An isoleucine on a strand of thiamine phosphate synthase from Clostridioides difficile offers a partner both a hydrophobic side chain and backbone hydrogen bonds. Our starting design, a 79-residue minibinder, lays a strand of its own beside it. None of these binders has been made or tested, and all structures and binding effects are predictions.

Target: YNVNENKILGLSLHKVEEVDYLEKLIRNQNIKIDYITLSHIYETKCKEGLNPKGIELLKEAKKITDIKIIALGGILPSNVKETLKYCDDFAIMSTIMRSKDIKKTISNYNEKLN

Starting binder: ERRPYALVPAPPGAASLLASLDGSRRGIIIILPADVDLSPLEDLDDGVLVVLVDPDGRGTARRYPPDDDDEEYRFDLDV

The two are predicted to dock like this:
Amino acid sequence: YNVNENKILGLSLHKVEEVDYLEKLIRNQNIKIDYITLSHIYETKCKEGLNPKGIELLKEAKKITDIKIIALGGILPSNVKETLKYCDDFAIMSTIMRSKDIKKTISNYNEKLN
Amino acid sequence: ERRPYALVPAPPGAASLLASLDGSRRGIIIILPADVDLSPLEDLDDGVLVVLVDPDGRGTARRYPPDDDDEEYRFDLDV
């Protein structure tokens, strides 16, 4: 990726403790991990007053590791710019699967990123 | 139980190639089941990286809109 290797290894994580454990494994066992995903960043019930817990997960992971962080889960055009302050990239799934016009849905994200 | 592959206690590796297959630092990554119709993506103005994942844990990744020179990247999420 930044490396012209054909094989890239990533892990799906959900808690800061898992990031901390991964860093210990890397140091102790000389394991190469190229990126992690952190999910879910947002719940569908964003108005419950405890959101976004996932932003805090991203912030804490950034303090622990230099591994590339891909944010996943509940990312919408309305929150993507704030999310990217604390991660390197993001991924979406359900908003595309539920979309009646995939091109428009993608455009909504791109409008917020520019 | 039916769960999105690679999202919640997923078999390892589904997301393992996402960032390396997209040359953009801030591109959009889309993860979909393998049976989704992708024809609407063939004429996008801005490129995206699409990762298709089947129930067996195999995946393919491809940029959209496709380029004649693009190769489909296949990966095995074998553990």
């Amino acid at each position: 990726y930044n490396v012209n290797e054909n094989k890239i290894l990533g892990l799906s994580l959900h808690k800061v403790e898992e990031v901390d454990y991964l860093e210990k494994l890397i140091r102790n066992q000389n394991i190469k991990i190229d990126y992690i995903t952190l999910s879910h960043i947002y719940e569908t019930k964003c108005k419950e007053g405890l959101n976004p817990k996932g932003i805090e997960l991203l912030k804490e992971a950034k303090k622990i590791t230099d591994i590339k962080i891909i944010a996943l889960g509940g990312i919408l055009p309305s929150n993507v710019k704030e999310t990217l302050k604390y991660c390197d990239d993001f991924a979406i799934m359900s908003t595309i699967m539920r979309s009646k016009d995939i091109k428009k849905t993608i455009s909504n994200y791109n409008e917020k990123l520019n | 139980e039916r769960r999105p592959y690679a999202l919640v206690p997923a078999p390892p590796g589904a997301a393992s190639l996402l960032a390396s297959l997209d040359g953009s630092r801030r591109g959009i990554i889309i993860i979909l089941p393998a049976d989704v119709d992708l024809s609407p993506l063939e004429d996008l103005d801005d490129g995206v990286l699409v990762v298709l994942v089947d129930p067996d844990g195999r995946g393919t990744a491809r940029r959209y809109p496709p380029d004649d020179d693009d190769e489909e990247y296949r990966f095995d999420l074998d553990v």

That isoleucine is the target's I92, paired with binder I29 and I31. Every mutation is in the binder, and each variant is built on and compared with the baseline, the best design so far.

Q: What does removing one carbon, with I30V, do?

A: Predicted affinity rises, and V30 joins the baseline. This strand position keeps target I92 and I96 but lets go of I106. The pose shifts, so that binder R26 forms a salt bridge with target D89 and binder I28 reaches target Y109. The smaller side chain may let its neighbors settle better.

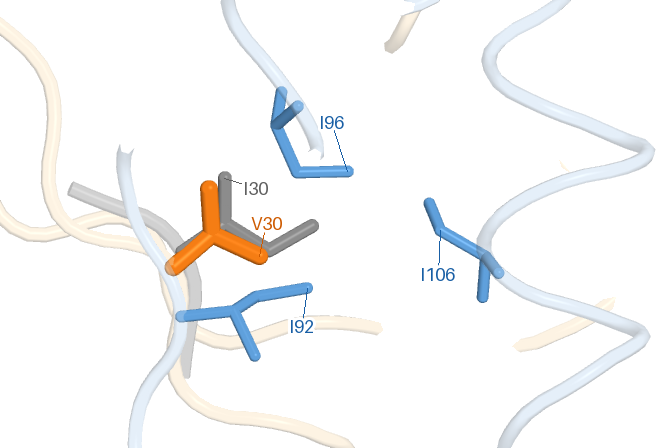
I30V beside target I92, I96 and I106, with the old side chain gray, the new one orange and target residues blue. The close-ups each come from a single predicted structure, whose polar contacts are dashed; the description keeps to bonds found in a majority of the models.

Q: How does A6G fare?

A: The calculation disfavors it and cannot place the binder reliably. Binder A6, in a loop, has no lasting target contact, so the contacts offer no explanation. Glycine may loosen the fold.

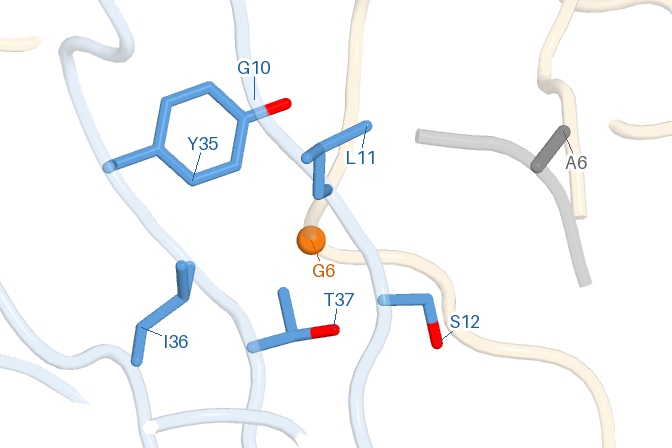
A6G, overlaid on the baseline pose, near target G10, L11, S12 and Y35.

Q: What about S16L, L21N, I29V and L44D together?

A: This is a far poorer predicted binder, with no dependable pose. In the baseline, binder S16 meets target I8, I29 pairs with target I92, and L44 rests against target K103 and I106. Putting a charge beside I106 could be costly, but no mutation is isolated.

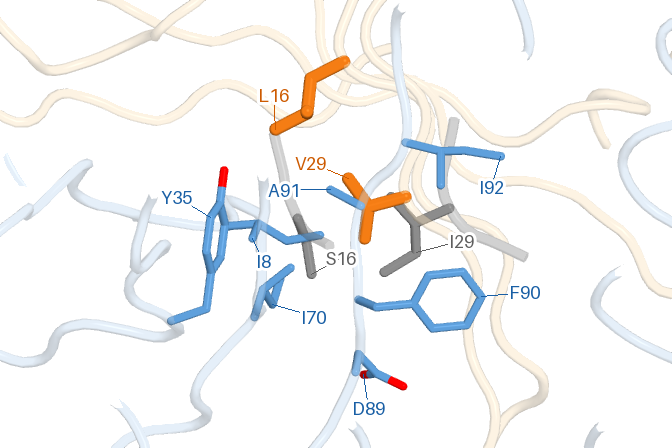
I29V and S16L with target I8, D89, A91 and I92.

Q: Suppose we combine I28V, I31M and L77H?

A: The variant underperforms in silico, and its placement is uncertain. Binder I28 normally covers target F90, I92 and Y109, binder I31 covers target L72, A91 and M93, and binder L77 only grazes target Y35. We cannot tell which change matters.

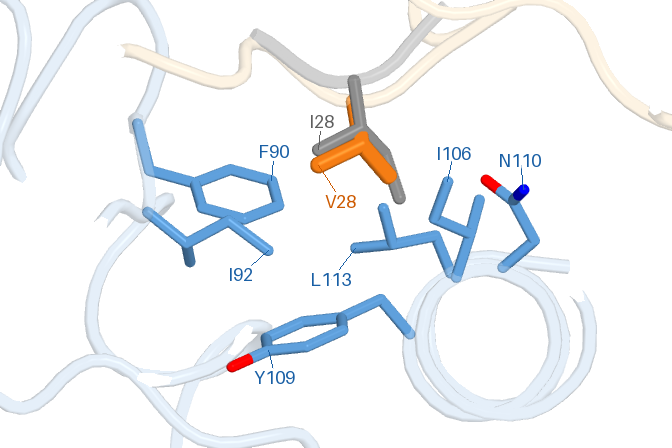
I28V with target F90, I92, I106 and Y109.

Q: What follows from A10D, L17F and L18R?

A: Predicted affinity is essentially unchanged, so the baseline stays. On the binder's helix, F17 reaches target I8, Y35 and I70, where leucine only brushed I8. But R18 loses target Y35 and brings its positive charge near target K32, and the shifted pose breaks binder R26's salt bridge. Binder D10 makes no stable contact. Gains and losses may cancel.

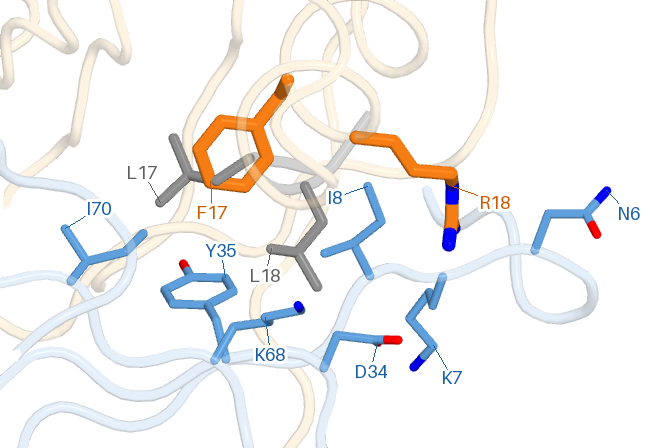
L18R and L17F with target I8, Y35 and I70.

Q: Where do P9V, A14R, S16L and D46H take us?

A: To a poorer predicted binder, without a trustworthy pose. Binder P9 and A14 make only glancing contacts, whereas S16 meets target I8 and D46 hydrogen-bonds to target N110. Disturbing that bond is one possible cause among several.

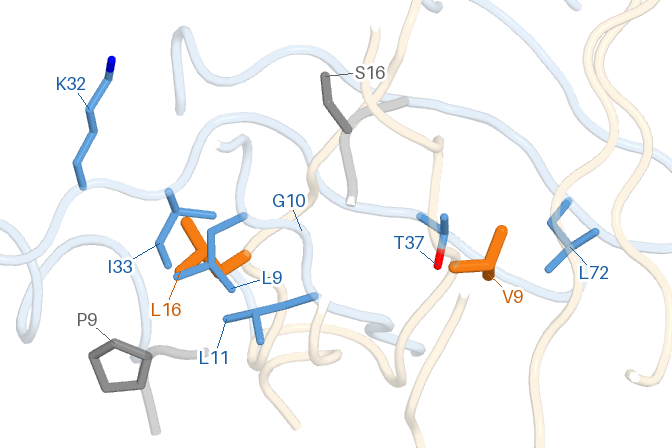
S16L and P9V, overlaid on the baseline pose, near target L9, L11, K32 and I33.

Q: And G13D, A15N, I29W and L44D?

A: Predicted affinity falls steeply, and no clear pose emerges. Binder G13 and A15 contribute little contact to begin with. Tryptophan may crowd the strand pairing at target I92, and aspartate again replaces a leucine that covers target I106.

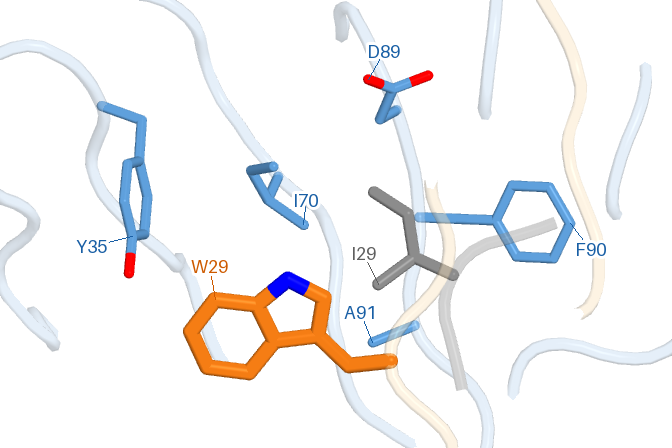
I29W with target Y35, I70, D89 and A91.

Q: What happens with L7M, A10L, I31F and D43W?

A: The calculation disfavors the set and leaves the pose unresolved. Binder L7 ordinarily touches target Y21 and L22. Tryptophan cannot keep binder D43's salt bridge to target K103, and a rigid ring at 31 may fit poorly by target A91 and M93, though neither idea is tested alone.

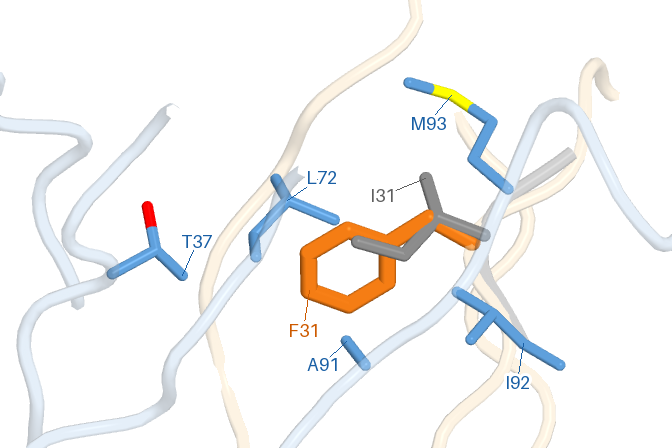
I31F with target L72, A91, I92 and M93.

Q: What does R2K, which keeps the charge, do?

A: It is expected to be a weaker binder, with no reliable placement. Binder R2 only skims target K15, too little to explain the result.

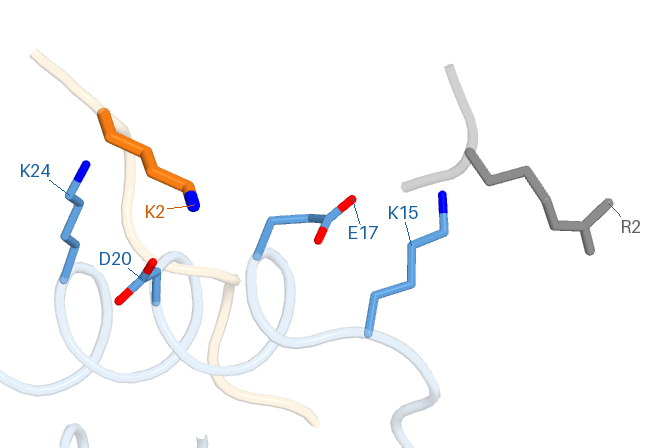
R2K, overlaid on the baseline pose, near target K15, E17 and D20.

Q: How do A14L, I29W and I31V fare together?

A: They underperform in silico, and the pose is uncertain. Binder A14 is peripheral, but I29 and I31 both hydrogen-bond to the backbone of target I92. Enlarging one while shrinking the other may upset that pairing.

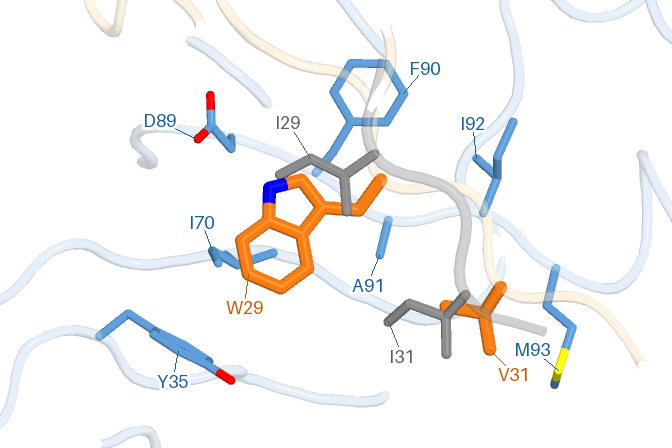
I29W and I31V with target A91, I92 and M93.

Q: What comes of L17F, I31M, L77H and D78V?

A: Predicted affinity rises, and all four enter the baseline. In a shifted pose, the binder's last strand pairs with the target: V78 gains backbone bonds to target G10 and S12, and binder D76 gains one to target I8. Binder H77 hydrogen-bonds to target S12 and Y35, as leucine's side chain could not, while F17 lies against target I8 and Y35. Binder M31 trades its side-chain partners for target T37 but keeps its bond to I92.

Only D78V is new to us, and valine suits both a strand and its neighbor, target L11. Still, this combination does not isolate its effect.

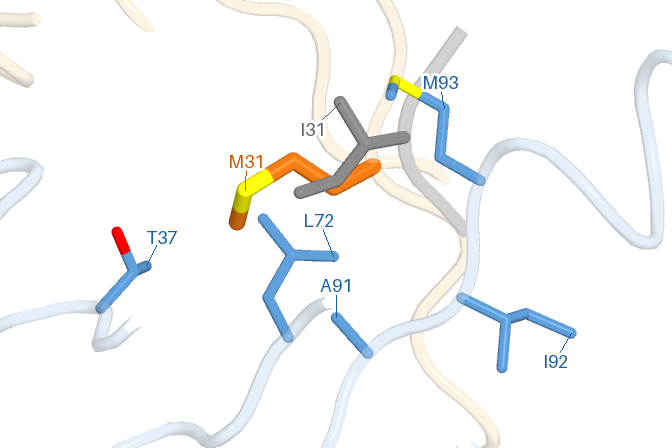
I31M with target T37, A91, I92 and M93.

Q: What about I28V, G59A and D76R?

A: The calculation favors them, and they are carried forward. Binder V28 exchanges target F90 for I106 while keeping I92 and Y109. Binder R76 loses target Y1 but retains the backbone bonds to I8 and G10, which apparently tolerate either charge. Binder A59 has no lasting contact. I28V was also in a disfavored set, so context seems to matter.

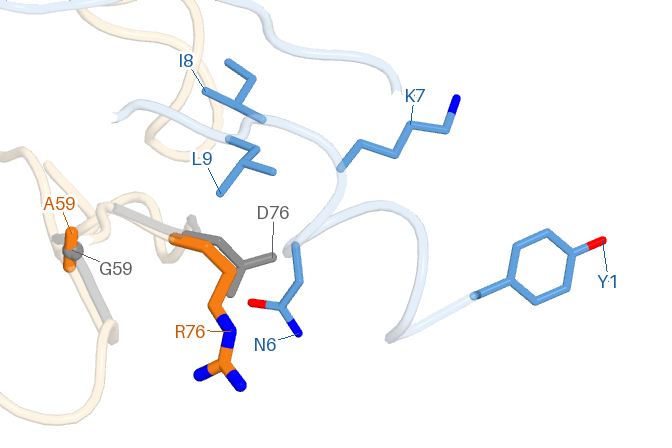
D76R and G59A with target Y1, I8 and L9.

Q: Suppose we introduce G27E, L32F and Y73P?

A: The result is a much poorer predicted binder, with a shifted pose. Binder F32 reaches target M93, I96 and M97, but P73 loses the tyrosine's contact with target I8, and E27 sits near the similarly charged target D89. Proline lacks a backbone NH and may also disrupt the binder's last strand.

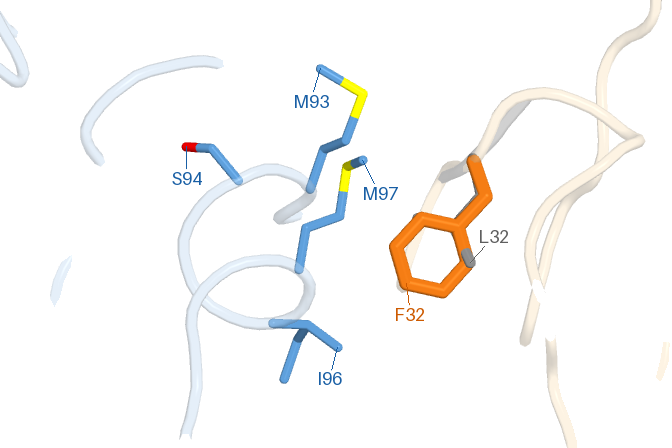
L32F with target M93, S94, I96 and M97.

Q: What do V8G, G27Y, L41F and D56E do?

A: This variant outperforms in silico and becomes the baseline. Binder loop residue 41 moves from target M97 to I96 and I102, a hydrophobic surface that plausibly suits phenylalanine. Binder L44 regains target I106 as V28 releases it, and binder S20 bonds to target K68. Binder Y27 just brushes target D89, and G8 and E56 make no stable contact. F41 is a candidate for the gain, but is not isolated.

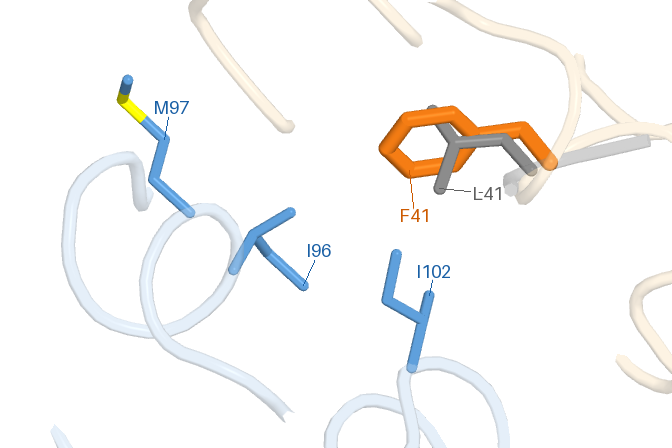
L41F with target I96, M97 and I102.

Q: And F17E, I29P, V48T and F75Q?

A: The calculation strongly disfavors them and finds no dependable pose. Binder F17 and F75 cover target I8, and V48 covers target I106, so polar replacements probably match those surfaces badly. Proline at 29 also cannot donate a backbone hydrogen bond in the pairing with target I92.

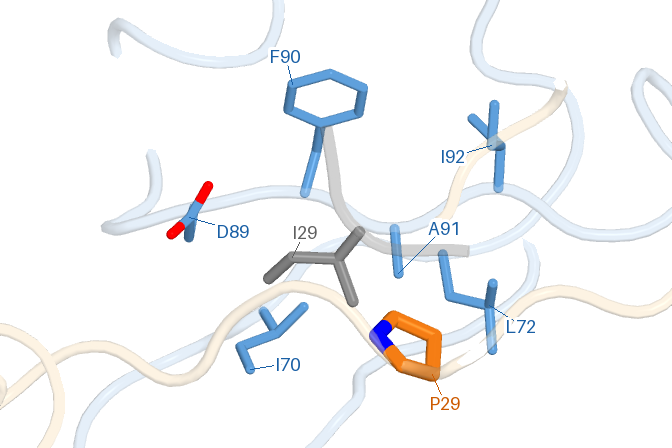
I29P, overlaid on the baseline pose, near target D89, A91 and I92.

Q: What follows from F17L, L21Q and M31A?

A: Expect a far weaker binder. Binder L17 still touches target I8, but Q21 loses target I8, Y35 and K68. Binder A31 keeps its backbone bond to target I92 while losing A91, and the pose shifts. Strand pairing seems to need hydrophobic support.

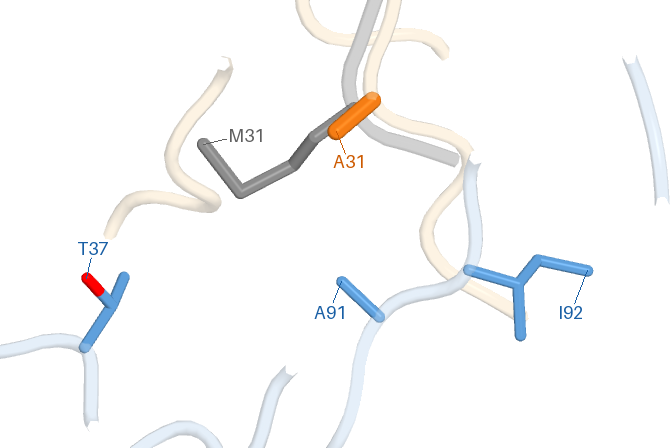
M31A with target T37, A91 and I92.

Q: What does reversing a charge, with R26E, do?

A: Predicted affinity falls. Binder R26 leans on target L84 and forms a salt bridge with D89, and glutamate does neither, probably repelled by that aspartate. Binder R25 takes over at L84, but in the shifted pose binder S20 and L21 lose their bonds to target K68.

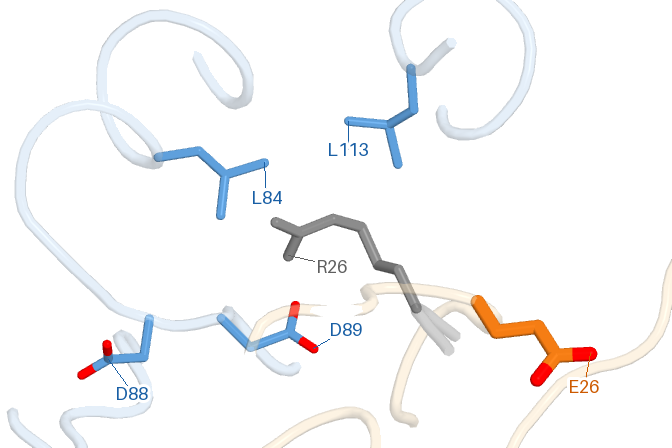
R26E with target L84, D88 and D89.

The best design is the baseline that emerges from V8G, G27Y, L41F and D56E, carrying all the earlier retained mutations. It is a far better predicted binder than the start, and its interface is modelled with confidence.

Final binder: ERRPYALGPAPPGAASFLASLDGSRRYVIVMLPADVDLSPFEDLDDGVLVVLVDPEGRATARRYPPDDDDEEYRFRHVV

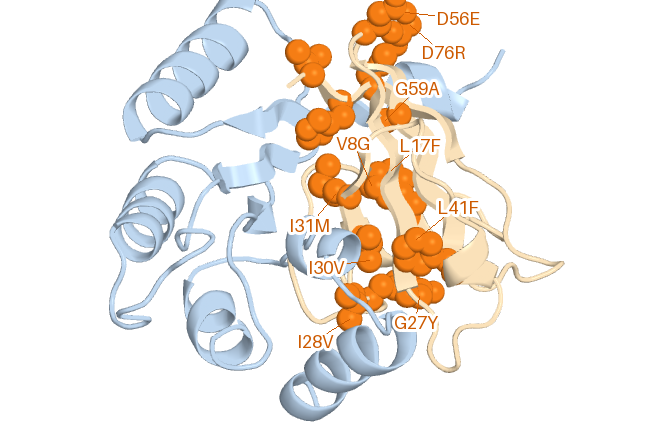
The final complex, with the target pale blue, the binder pale orange and the side chains that differ from the start as orange spheres.

So what does this target want? The predictions favor two strand pairings: binder 29 and 31 with target I92, and binder 76 to 78 with target I8, G10 and S12, supported by histidine at 77 and valine at 78. They favor hydrophobic cover from binder F17, L21, Y73 and F75 around target I8 and Y35, and from F41, L44 and V48 over target I96, I102 and I106. Valine at binder 30 and arginine at 26, facing target D89, have the clearest support, since each is tested alone.

The predictions disfavor an acid at binder 26, and even small changes away from the main interface, such as A6G and R2K. More tentatively, because the evidence comes from combinations, they argue against proline in the pairing strands, tryptophan at 29, and polar side chains on the hydrophobic patches.